# A nanobody on the face of a four helix bundle

The starting design was a nanobody (VHH) modelled with all three of its binding loops, CDR1, CDR2 and CDR3, against its target, a four helix bundle protein. All structures and binding effects described here came from computer prediction, not from experiments.

Target sequence: MAMRKDQIPDNKFTLPLDARELALYTRQITKNAKVFDLEIDASLPGQLRATADRIFFDIFGANDLRLDKPNEREERFKLQRHAVRLCTVLLAEIDMAKASYHLSGKRCSFWGNTVRDIRQRCRDWHESDAKRAKAL

Starting nanobody: EVKLVESGGGLVQPGGSLRLSCAASGSDFYLSPMGWYRQTPGKQRDLVADIFHGGFTNYGDSVKGRFTISRDNTKNTVYLQMNSLKPEDTAVYYCYGSNLLKGQYWGQGTQVTVSS

Folding the sequences together gives this model.
């Protein structure tokens, strides 16, 4: 059978897929009653899920908008910037969850570092698009 | 099936250098992070370094400034450059890779020995 490297394109833009995985992971972990005991706080798990979902939706929506059409370009940039801002909010929400529940330090580091990686990649995506737009 | 293959271990003098490699194959999904843990007999595995798909890195406190992790996403391969090696770096080094939804995957380990 063909090699897996041959099936994965070079420099594949995976940010929407990785944001989707973050949102799904956030849903999985926040519905685990052993970790997120609703007797402690009933609202924070929903806030975590909503923020992670919106990050994914913004990145997905931004990727569907064309850079070479001015009206679509403006909305694309707005969504990219909003996704970056929401990554920062999600980090604060994870910190609140760490303070509120019995979350392991390793889990919080893994979850938070994933968000930081996506945030930086979204910043880089916006900067790349801004440069490309100037050349249009 | 996901497979992680390490290479580059061995015996080196104190102050020397080694470069570890780990290639991932057999996966329809990206591993992020990828990196190394190390283990001495009777102790738990400790993080040495890992690197996310987008380049975000973490290092254990005892290796900061001496070790550098990097990755080539086109080859699904991570590299650990280990400089200024000390006897306390002697351990079995395990490559690992992770996916948020699928869990963690481990290599079989490679021995690094720092001795005069």
């Amino acid at each position: 059978m063909a090699m897996r490297k041959d099936q994965i394109p070079d420099n594949k833009f995976t940010l929407p897929l990785d944001a989707r995985e973050l949102a799904l992971y956030t849903r999985q972990i926040t519905k685990n009653a052993k970790v997120f005991d609703l007797e402690i706080d009933a609202s924070l798990p929903g806030q975590l899920r909503a923020t992670a979902d919106r990050i994914f939706f913004d990145i997905f929506g931004a990727n569907d908008l064309r850079l070479d059409k001015p009206n679509e370009r403006e909305e694309r940039f707005k969504l990219q910037r909003h996704a970056v801002r929401l990554c920062t909010v999600l980090l604060a929400e994870i910190d609140m969850a760490k303070a509120s529940y019995h979350l392991s330090g390793k889990r919080c580091s893994f979850w938070g570092n994933t968000v930081r990686d996506i945030r930086q990649r979204c910043r880089d995506w916006h900067e790349s698009d801004a440069k490309r737009a100037k050349a249009l | 099936e996901v497979k992680l293959v390490e290479s580059g271990g061995g015996l080196v003098q104190p102050g020397g250098s080694l470069r570890l490699s780990c290639a991932a194959s057999g996966s329809d999904f990206y591993l992020s992070p990828m990196g190394w843990y190390r283990q001495t007999p009777g102790k738990q595995r400790d993080l040495v370094a890992d690197i996310f798909h987008g380049g975000f890195t973490n290092y254990g406190d005892s290796v900061k400034g001496r070790f550098t992790i990097s990755r080539d996403n086109t080859k699904n391969t991570v590299y650990l450059q280990m400089n200024s090696l000390k006897p306390e770096d002697t351990a079995v080094y395990y490559c690992y890779g992770s996916n948020l939804l699928k869990g963690q995957y481990w290599g079989q380990g490679t021995q690094v020995t720092v001795s005069s």

Residues are numbered sequentially along each chain, not by an antibody scheme. In CDR1, Tyr30 rested on target Thr14 and Pro33 on target Phe110. CDR2 lay along the target helix bearing Asn113 and Asp117, while CDR3 set Leu100 and Leu101 against the area around target Glu21 and Tyr25.

A script chose the replacements. Each mutant was made from, and compared with, the best design so far, called the reference.

## CDR1, CDR2 and the edges of the site

The first replacement, p.Gly55Ser, changed a CDR2 glycine that only grazed target Asp117. Predicted binding was essentially unchanged, and the starting design remained the reference. The serine was just as marginal to the interface, although nearby binder His53 gained contact with target Arg121.

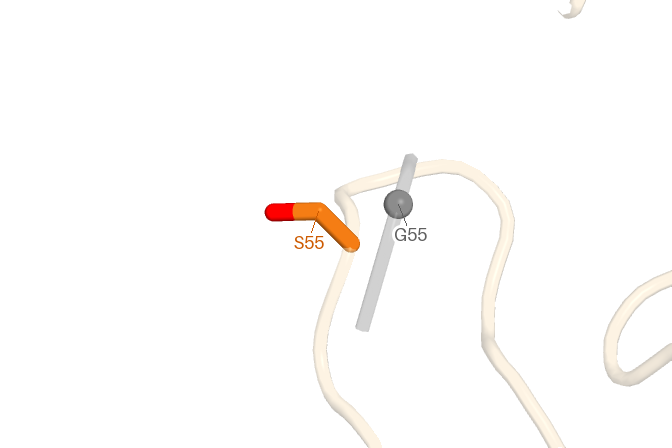
The p.Gly55Ser site, with the old residue in gray and the new in orange; target residues, otherwise blue, are too distant to be drawn. Each close-up shows one of several predicted models, with close polar atoms joined by dashes; a bond that most other predictions lack is treated as absent in the text.

In p.Asp28Trp + p.Asn58His, the binder exchanged an aspartate that skimmed target Arg4 and Gln7 and an asparagine that hydrogen bonded to target Asn113. The pair was computed to be unfavorable. The nanobody could no longer be placed with confidence. Either the bulk of tryptophan or a disturbed hydrogen bond might have been responsible.

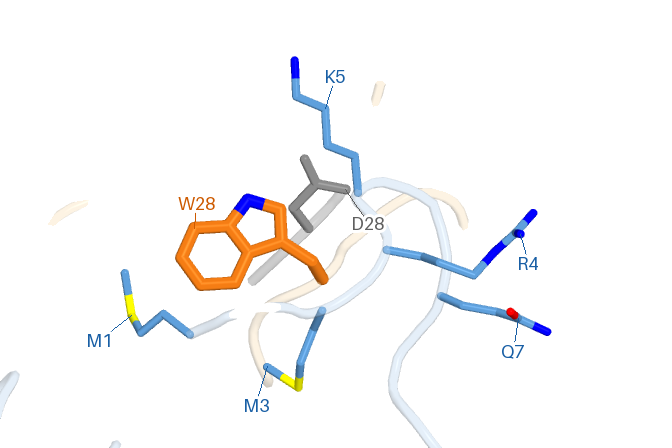
The p.Asp28Trp replacement near target Met1, Arg4 and Gln7.

Next, p.Tyr30Asn put a small amide in place of the ring lying on target Thr14. By the model, this mutant was less likely to bind. Its position on the target was uncertain, perhaps because asparagine offered too little surface to cover the threonine as tyrosine had.

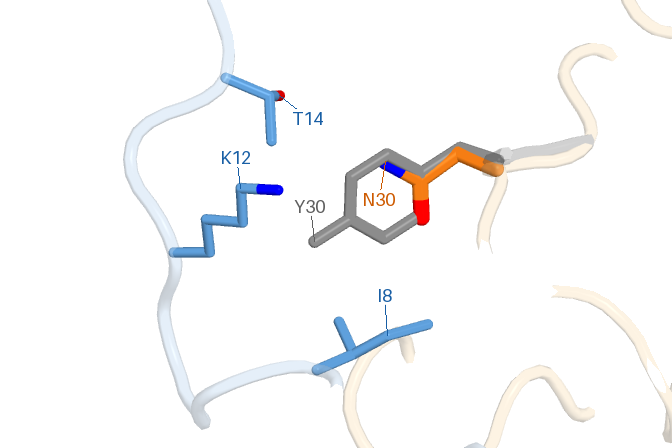
The p.Tyr30Asn mutant laid onto the reference pose, with target Ile8, Lys12 and Thr14.

The combination p.Gly26Lys + p.Gly55Ser + p.Leu101Lys spanned the binder's loops. Gly26 had no lasting target contact, Gly55 sat at the fringe of target Asp117, and Leu101 leaned on target Glu21, Leu24 and Tyr25. The predicted effect was negative, and no reliable arrangement emerged. Since the serine had been neutral alone, the lysines were the likelier cause. Even with a glutamate nearby, a charged side chain may have been a poor match for the target's leucine and tyrosine.

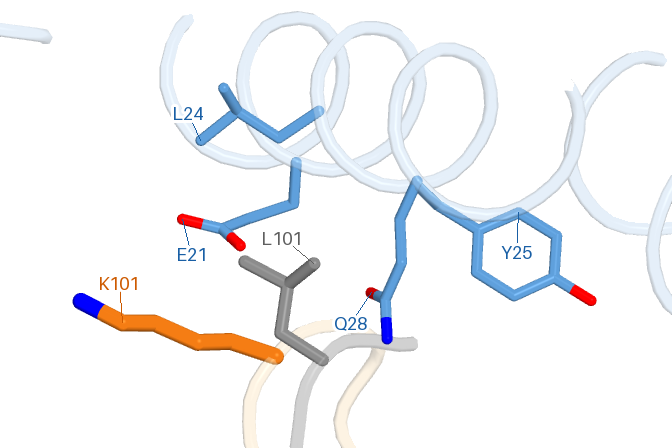
The p.Leu101Lys replacement with target Glu21, Leu24, Tyr25 and Gln28.

## The surface around target Thr114 and its flanks

Binder Phe52 lay across target Asn113, Thr114 and Asp117, and p.Phe52Lys swapped its ring for a flexible, positively charged chain. Predicted binding was reduced. A salt bridge to the aspartate was chemically conceivable, but the model found no convincing complex, suggesting that charge could not substitute for the ring's packing.

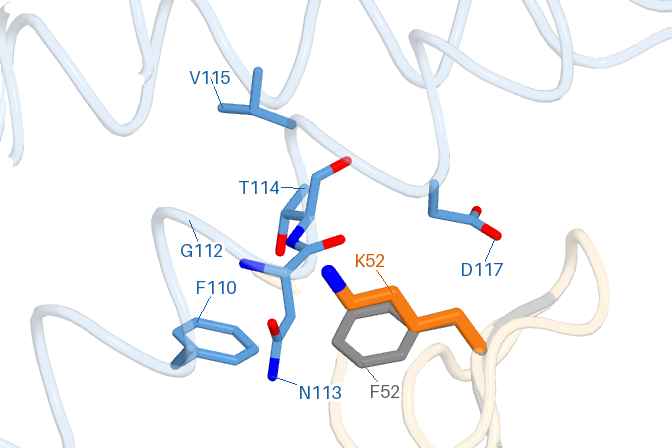
The p.Phe52Lys mutant overlaid on the reference pose, with target Phe110, Asn113, Thr114 and Asp117.

At the same position, p.Phe52Leu offered those target residues a smaller side chain that was still hydrophobic. It was expected to reduce affinity, and the binding geometry was again unresolved. Together with the lysine result, this suggested that the site favored the size or flat shape of phenylalanine, which can spread across a turn of helix.

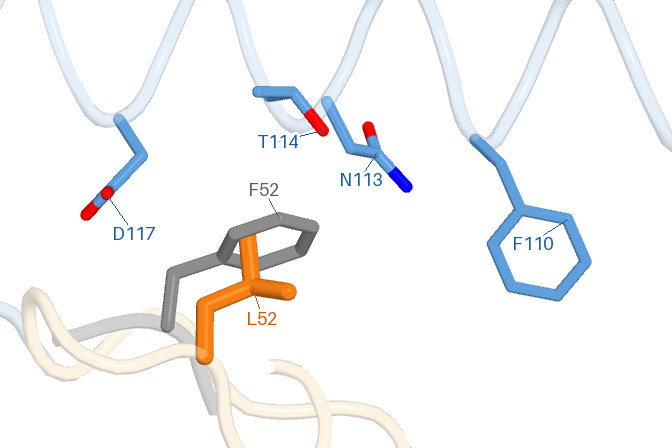
The p.Phe52Leu replacement beside target Phe110, Asn113, Thr114 and Asp117.

The mutant p.Tyr30Asp + p.Ser98Gly + p.Leu100Phe altered the tyrosine on target Thr14, a serine just reaching target Phe110, and a leucine nestled among target Glu21, Leu22, Tyr25, Phe110 and Thr114. This set was computed to be unfavorable and gave no dependable placement. Losing the tyrosine could have contributed, as in the asparagine mutant, but so could a looser CDR3 backbone or the larger side chain at position 100.

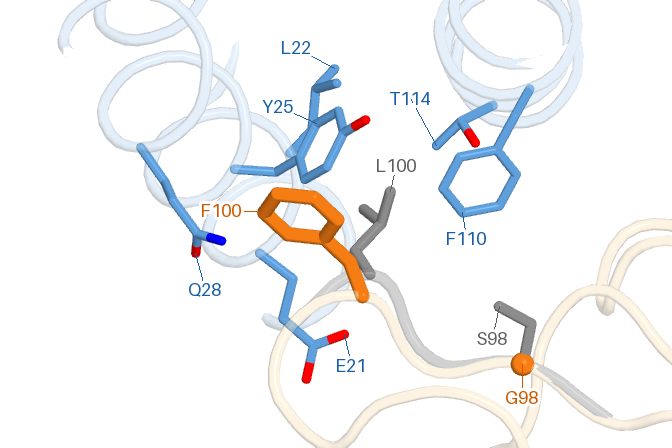
The p.Leu100Phe and p.Ser98Gly replacements on the reference pose, with target Leu22, Tyr25, Phe110 and Thr114.

With p.Gly26Asp, a negative charge entered CDR1 at a position that had no regular partner on the target. The model judged the mutant less likely to bind and could not settle its orientation. The contacts did not explain this. Glycine may have allowed a backbone shape that other residues resist, which would also fit the earlier mutant carrying lysine here.

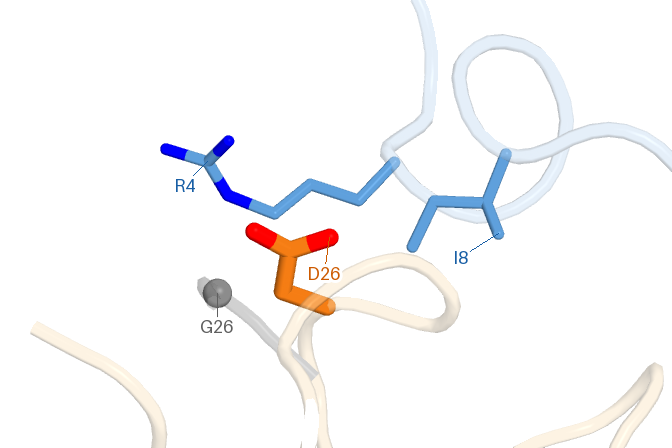
The p.Gly26Asp mutant superimposed on the reference pose, near target Arg4 and Ile8.

The replacement p.Leu100Gly removed the side chain that reached target Glu21, Leu22 and Tyr25 on one helix and Phe110 and Thr114 on another. Its predicted effect was negative, leaving the starting design as the reference. No trustworthy complex was obtained. Glycine probably left the hydrophobic groove between the helices empty and made the loop more mobile.

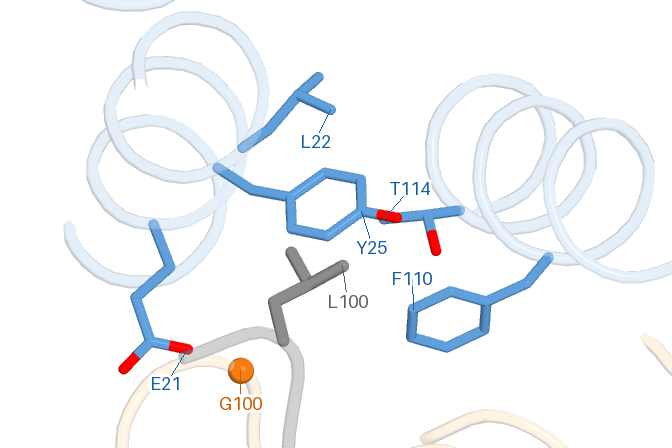
The p.Leu100Gly mutant on the reference pose, with target Glu21, Leu22, Tyr25, Phe110 and Thr114.

## Around target Asp117 and Glu21

In p.Ser32Asn + p.His53Lys, the outgoing serine lightly touched target Phe110, and the histidine hydrogen bonded to target Thr14. Predicted binding was improved, and this mutant became the reference. Binder Asn32 formed a hydrogen bond to target Asp117. Binder Lys53 preserved the bond to Thr14 and lay against target Arg121, although this brought like charges close. The added contacts apparently outweighed any repulsion, but neither replacement was tested alone.

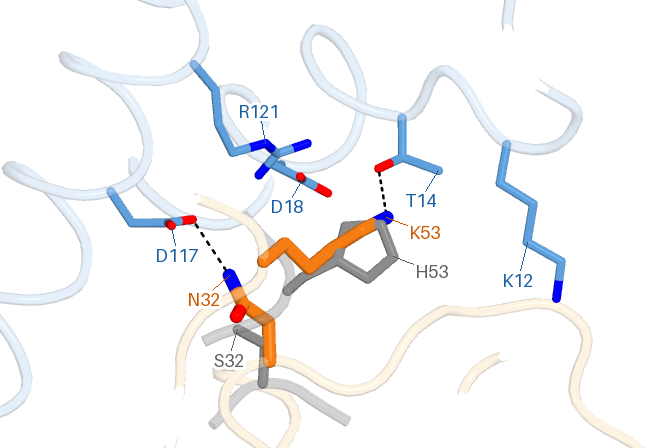
The p.His53Lys and p.Ser32Asn replacements with target Thr14, Asp18, Asp117 and Arg121.

Binder Gly54 held target Asp117 through a backbone hydrogen bond, and p.Gly54Ser gave it a short polar side chain. The change was expected to enhance affinity and was carried forward. Serine retained the backbone bond, added a side-chain hydrogen bond to the same aspartate, and fitted against target Asp117, Gln120 and Arg121. A hydroxyl is a good donor to a carboxylate, and this one was probably well placed to reinforce the existing contact, unlike the serine tried at position 55.

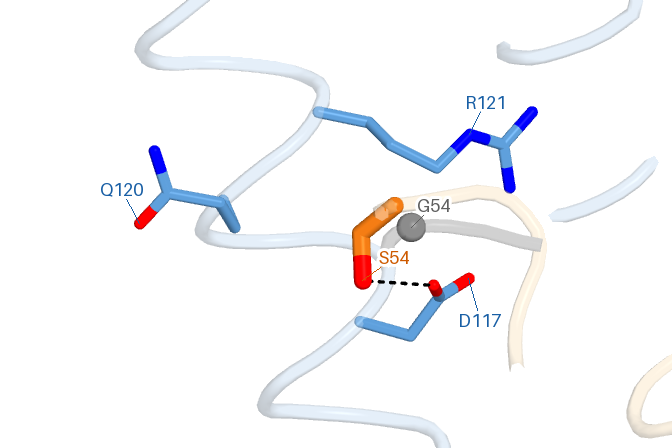
The p.Gly54Ser replacement with target Asp117, Gln120 and Arg121.

Over in CDR3, p.Asn99Ser shortened a residue that hydrogen bonded to target Glu21. The predicted effect was neutral, so the reference stayed as it was. Serine lost the bond and made only glancing contact with the glutamate. That bond may have been worth little, as often happens when water can satisfy both partners.

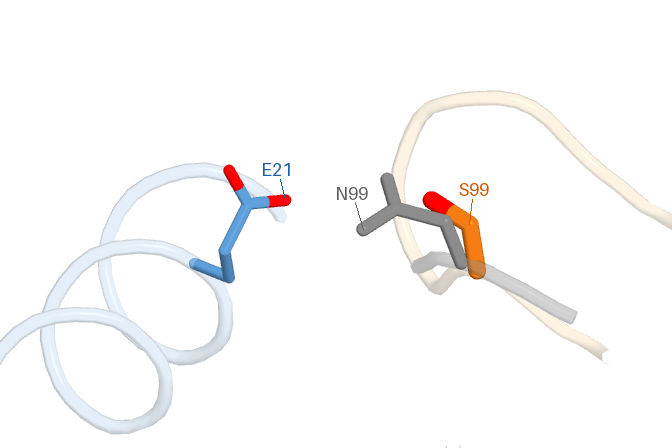
The p.Asn99Ser replacement beside target Glu21.

The replacement p.Phe56Leu trimmed a CDR2 side chain that rested on target Asn113 in the reference. It was computed to be favorable and was kept. Leucine only brushed target Asn113, Arg116 and Asp117, so the contacts offered no clear explanation. Possibly a large ring was unnecessary on this polar edge, in contrast to position 52.

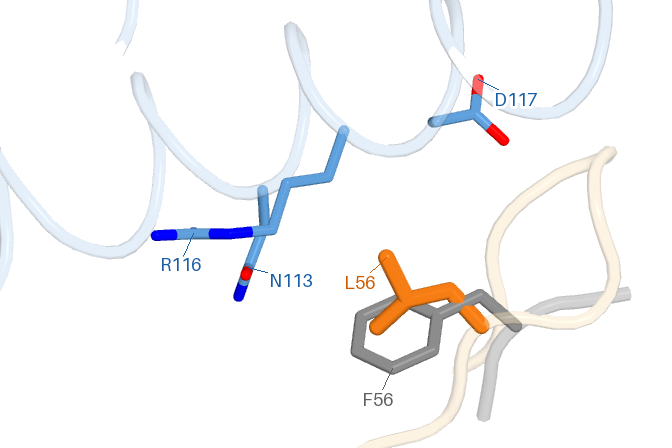
The p.Phe56Leu replacement near target Asn113, Arg116 and Asp117.

## The patches at target Phe110 and Leu17

The pair p.Ser98Ala + p.Asn99Ser changed the serine at the edge of target Phe110 and the asparagine bonded to target Glu21. By the model, this mutant was more likely to bind, and it became the reference. Binder Ala98 and Phe52 both now pressed on Phe110, while Ser99 only skimmed Glu21 and Phe110. Binder Tyr30 lost its packing with target Thr14, as did Leu100 with target Glu21.

Because p.Asn99Ser had been neutral alone, albeit in an earlier reference, alanine was the likelier source of the gain. Its methyl group plausibly suited the aromatic ring better than a hydroxyl had.

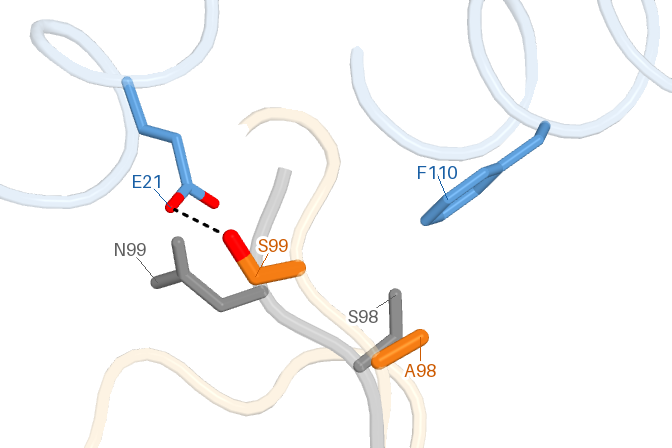
The p.Asn99Ser and p.Ser98Ala replacements with target Glu21 and Phe110.

In CDR1, p.Phe29Tyr added a hydroxyl to a ring with no consistent target contact. Predicted binding was about the same, and the replacement was not adopted. Tyr29 did settle against target Leu17, but that contact seemed to add little by itself.

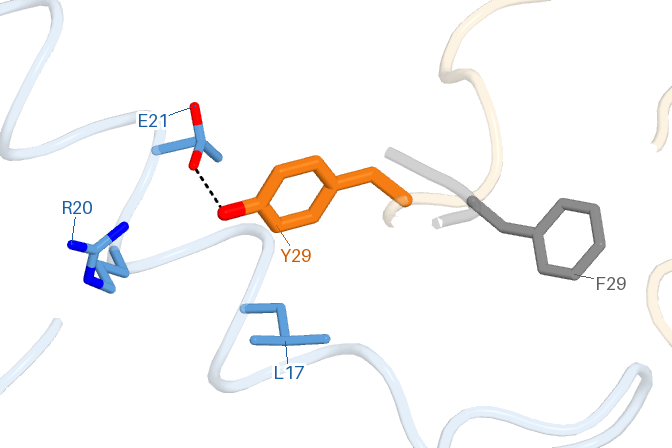
The p.Phe29Tyr replacement with target Leu17, Arg20 and Glu21.

The same change returned in p.Asp28Val + p.Phe29Tyr + p.Pro33Ala. In the reference, binder Asp28 and Phe29 had no persistent target partners, while Pro33 lay on target Phe110. The predicted effect was positive, and all three were carried forward. Tyr29 again met target Leu17, Val28 made no stable contact, and Ala33 scarcely reached Phe110. Binder Asn32 also lost its hydrogen bond to target Asp117. These contacts did not account for the gain, which may have come from a change in the shape or flexibility of CDR1.

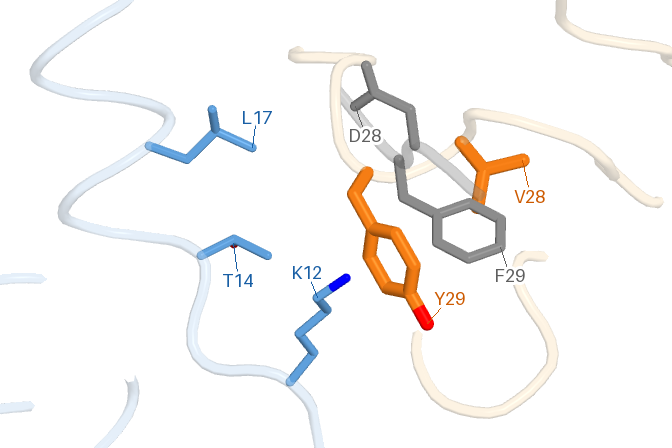
The p.Phe29Tyr and p.Asp28Val replacements with target Lys12, Thr14 and Leu17.

## The groove between the helices and its rim

Binder Leu100 now sat among target Leu22, Tyr25, Phe110, Trp111 and Thr114, and p.Leu100Phe introduced an aromatic ring there. Predicted binding was sharply reduced. Phenylalanine kept the other partners but no longer packed against Trp111, and binder Tyr29 picked up a contact with target Asp10. The rigid ring probably could not seat itself as the branched leucine had. Taken with the glycine result, this pointed to a groove selective for both size and shape.

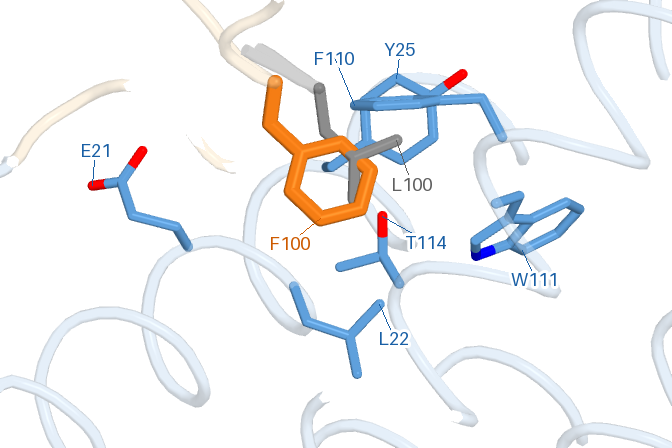
The p.Leu100Phe replacement among target Leu22, Tyr25, Phe110, Trp111 and Thr114.

In p.Tyr30Phe + p.Leu56Glu + p.Ser99Ala, the outgoing tyrosine rested on target Glu21, the leucine lay on target Asn113, and the serine grazed target Phe110. The combination was expected to reduce affinity and was not kept. Binder Phe30 had no lasting contact, Glu56 lay against target Gln120 instead of Asn113, and Ala99 stayed peripheral. Losing the tyrosine contact or adding negative charge near target Asp117 could have been the cause, but their effects were not separated.

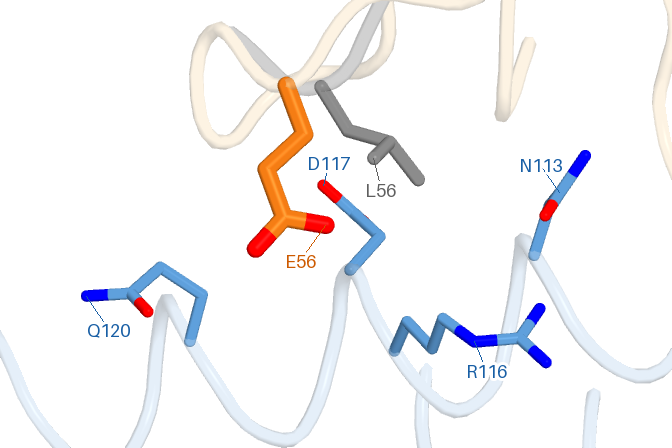
The p.Leu56Glu replacement with target Asn113, Arg116, Asp117 and Gln120.

## The whole interface

The best design was p.Asp28Val + p.Phe29Tyr + p.Ser32Asn + p.Pro33Ala + p.His53Lys + p.Gly54Ser + p.Phe56Leu + p.Ser98Ala + p.Asn99Ser. Its predicted binding was greatly improved over the start, and its interface was modelled with confidence.

Final nanobody: EVKLVESGGGLVQPGGSLRLSCAASGSVYYLNAMGWYRQTPGKQRDLVADIFKSGLTNYGDSVKGRFTISRDNTKNTVYLQMNSLKPEDTAVYYCYGASLLKGQYWGQGTQVTVSS

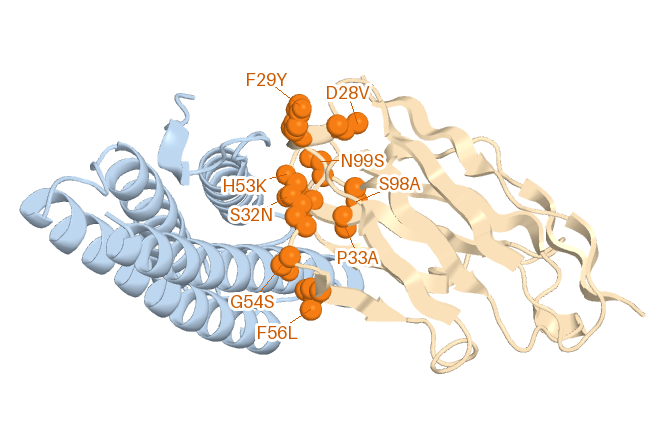
The final complex, with the target in pale blue, the binder in pale orange and side chains that differ from the start as orange spheres.

On this target, the predictions favored a closely fitted hydrophobic center. Leucine at binder position 100 filled the groove between the helices, with Leu101 alongside on target Glu21, Leu24 and Tyr25. An aromatic ring at position 52 and a small nonpolar residue at 98 covered target Phe110.

Beside that center, the favored residues were polar. Serine at binder position 54 hydrogen bonded to target Asp117, and lysine at 53 bonded to target Thr14 and, in the final model, formed a salt bridge with target Asp18. At the rim, leucine was preferred to phenylalanine at binder position 56, and tyrosines at 29 and 30 rested on target Leu17 and Glu21.

The predictions argued against glycine or phenylalanine at binder position 100, lysine or leucine at 52, asparagine at 30 and aspartate at 26. Lysine at 101 and glutamate at 56 were also suspect, though each appeared only in combinations. Overall, the model favored keeping the central leucine and phenylalanine and making modest adjustments around them.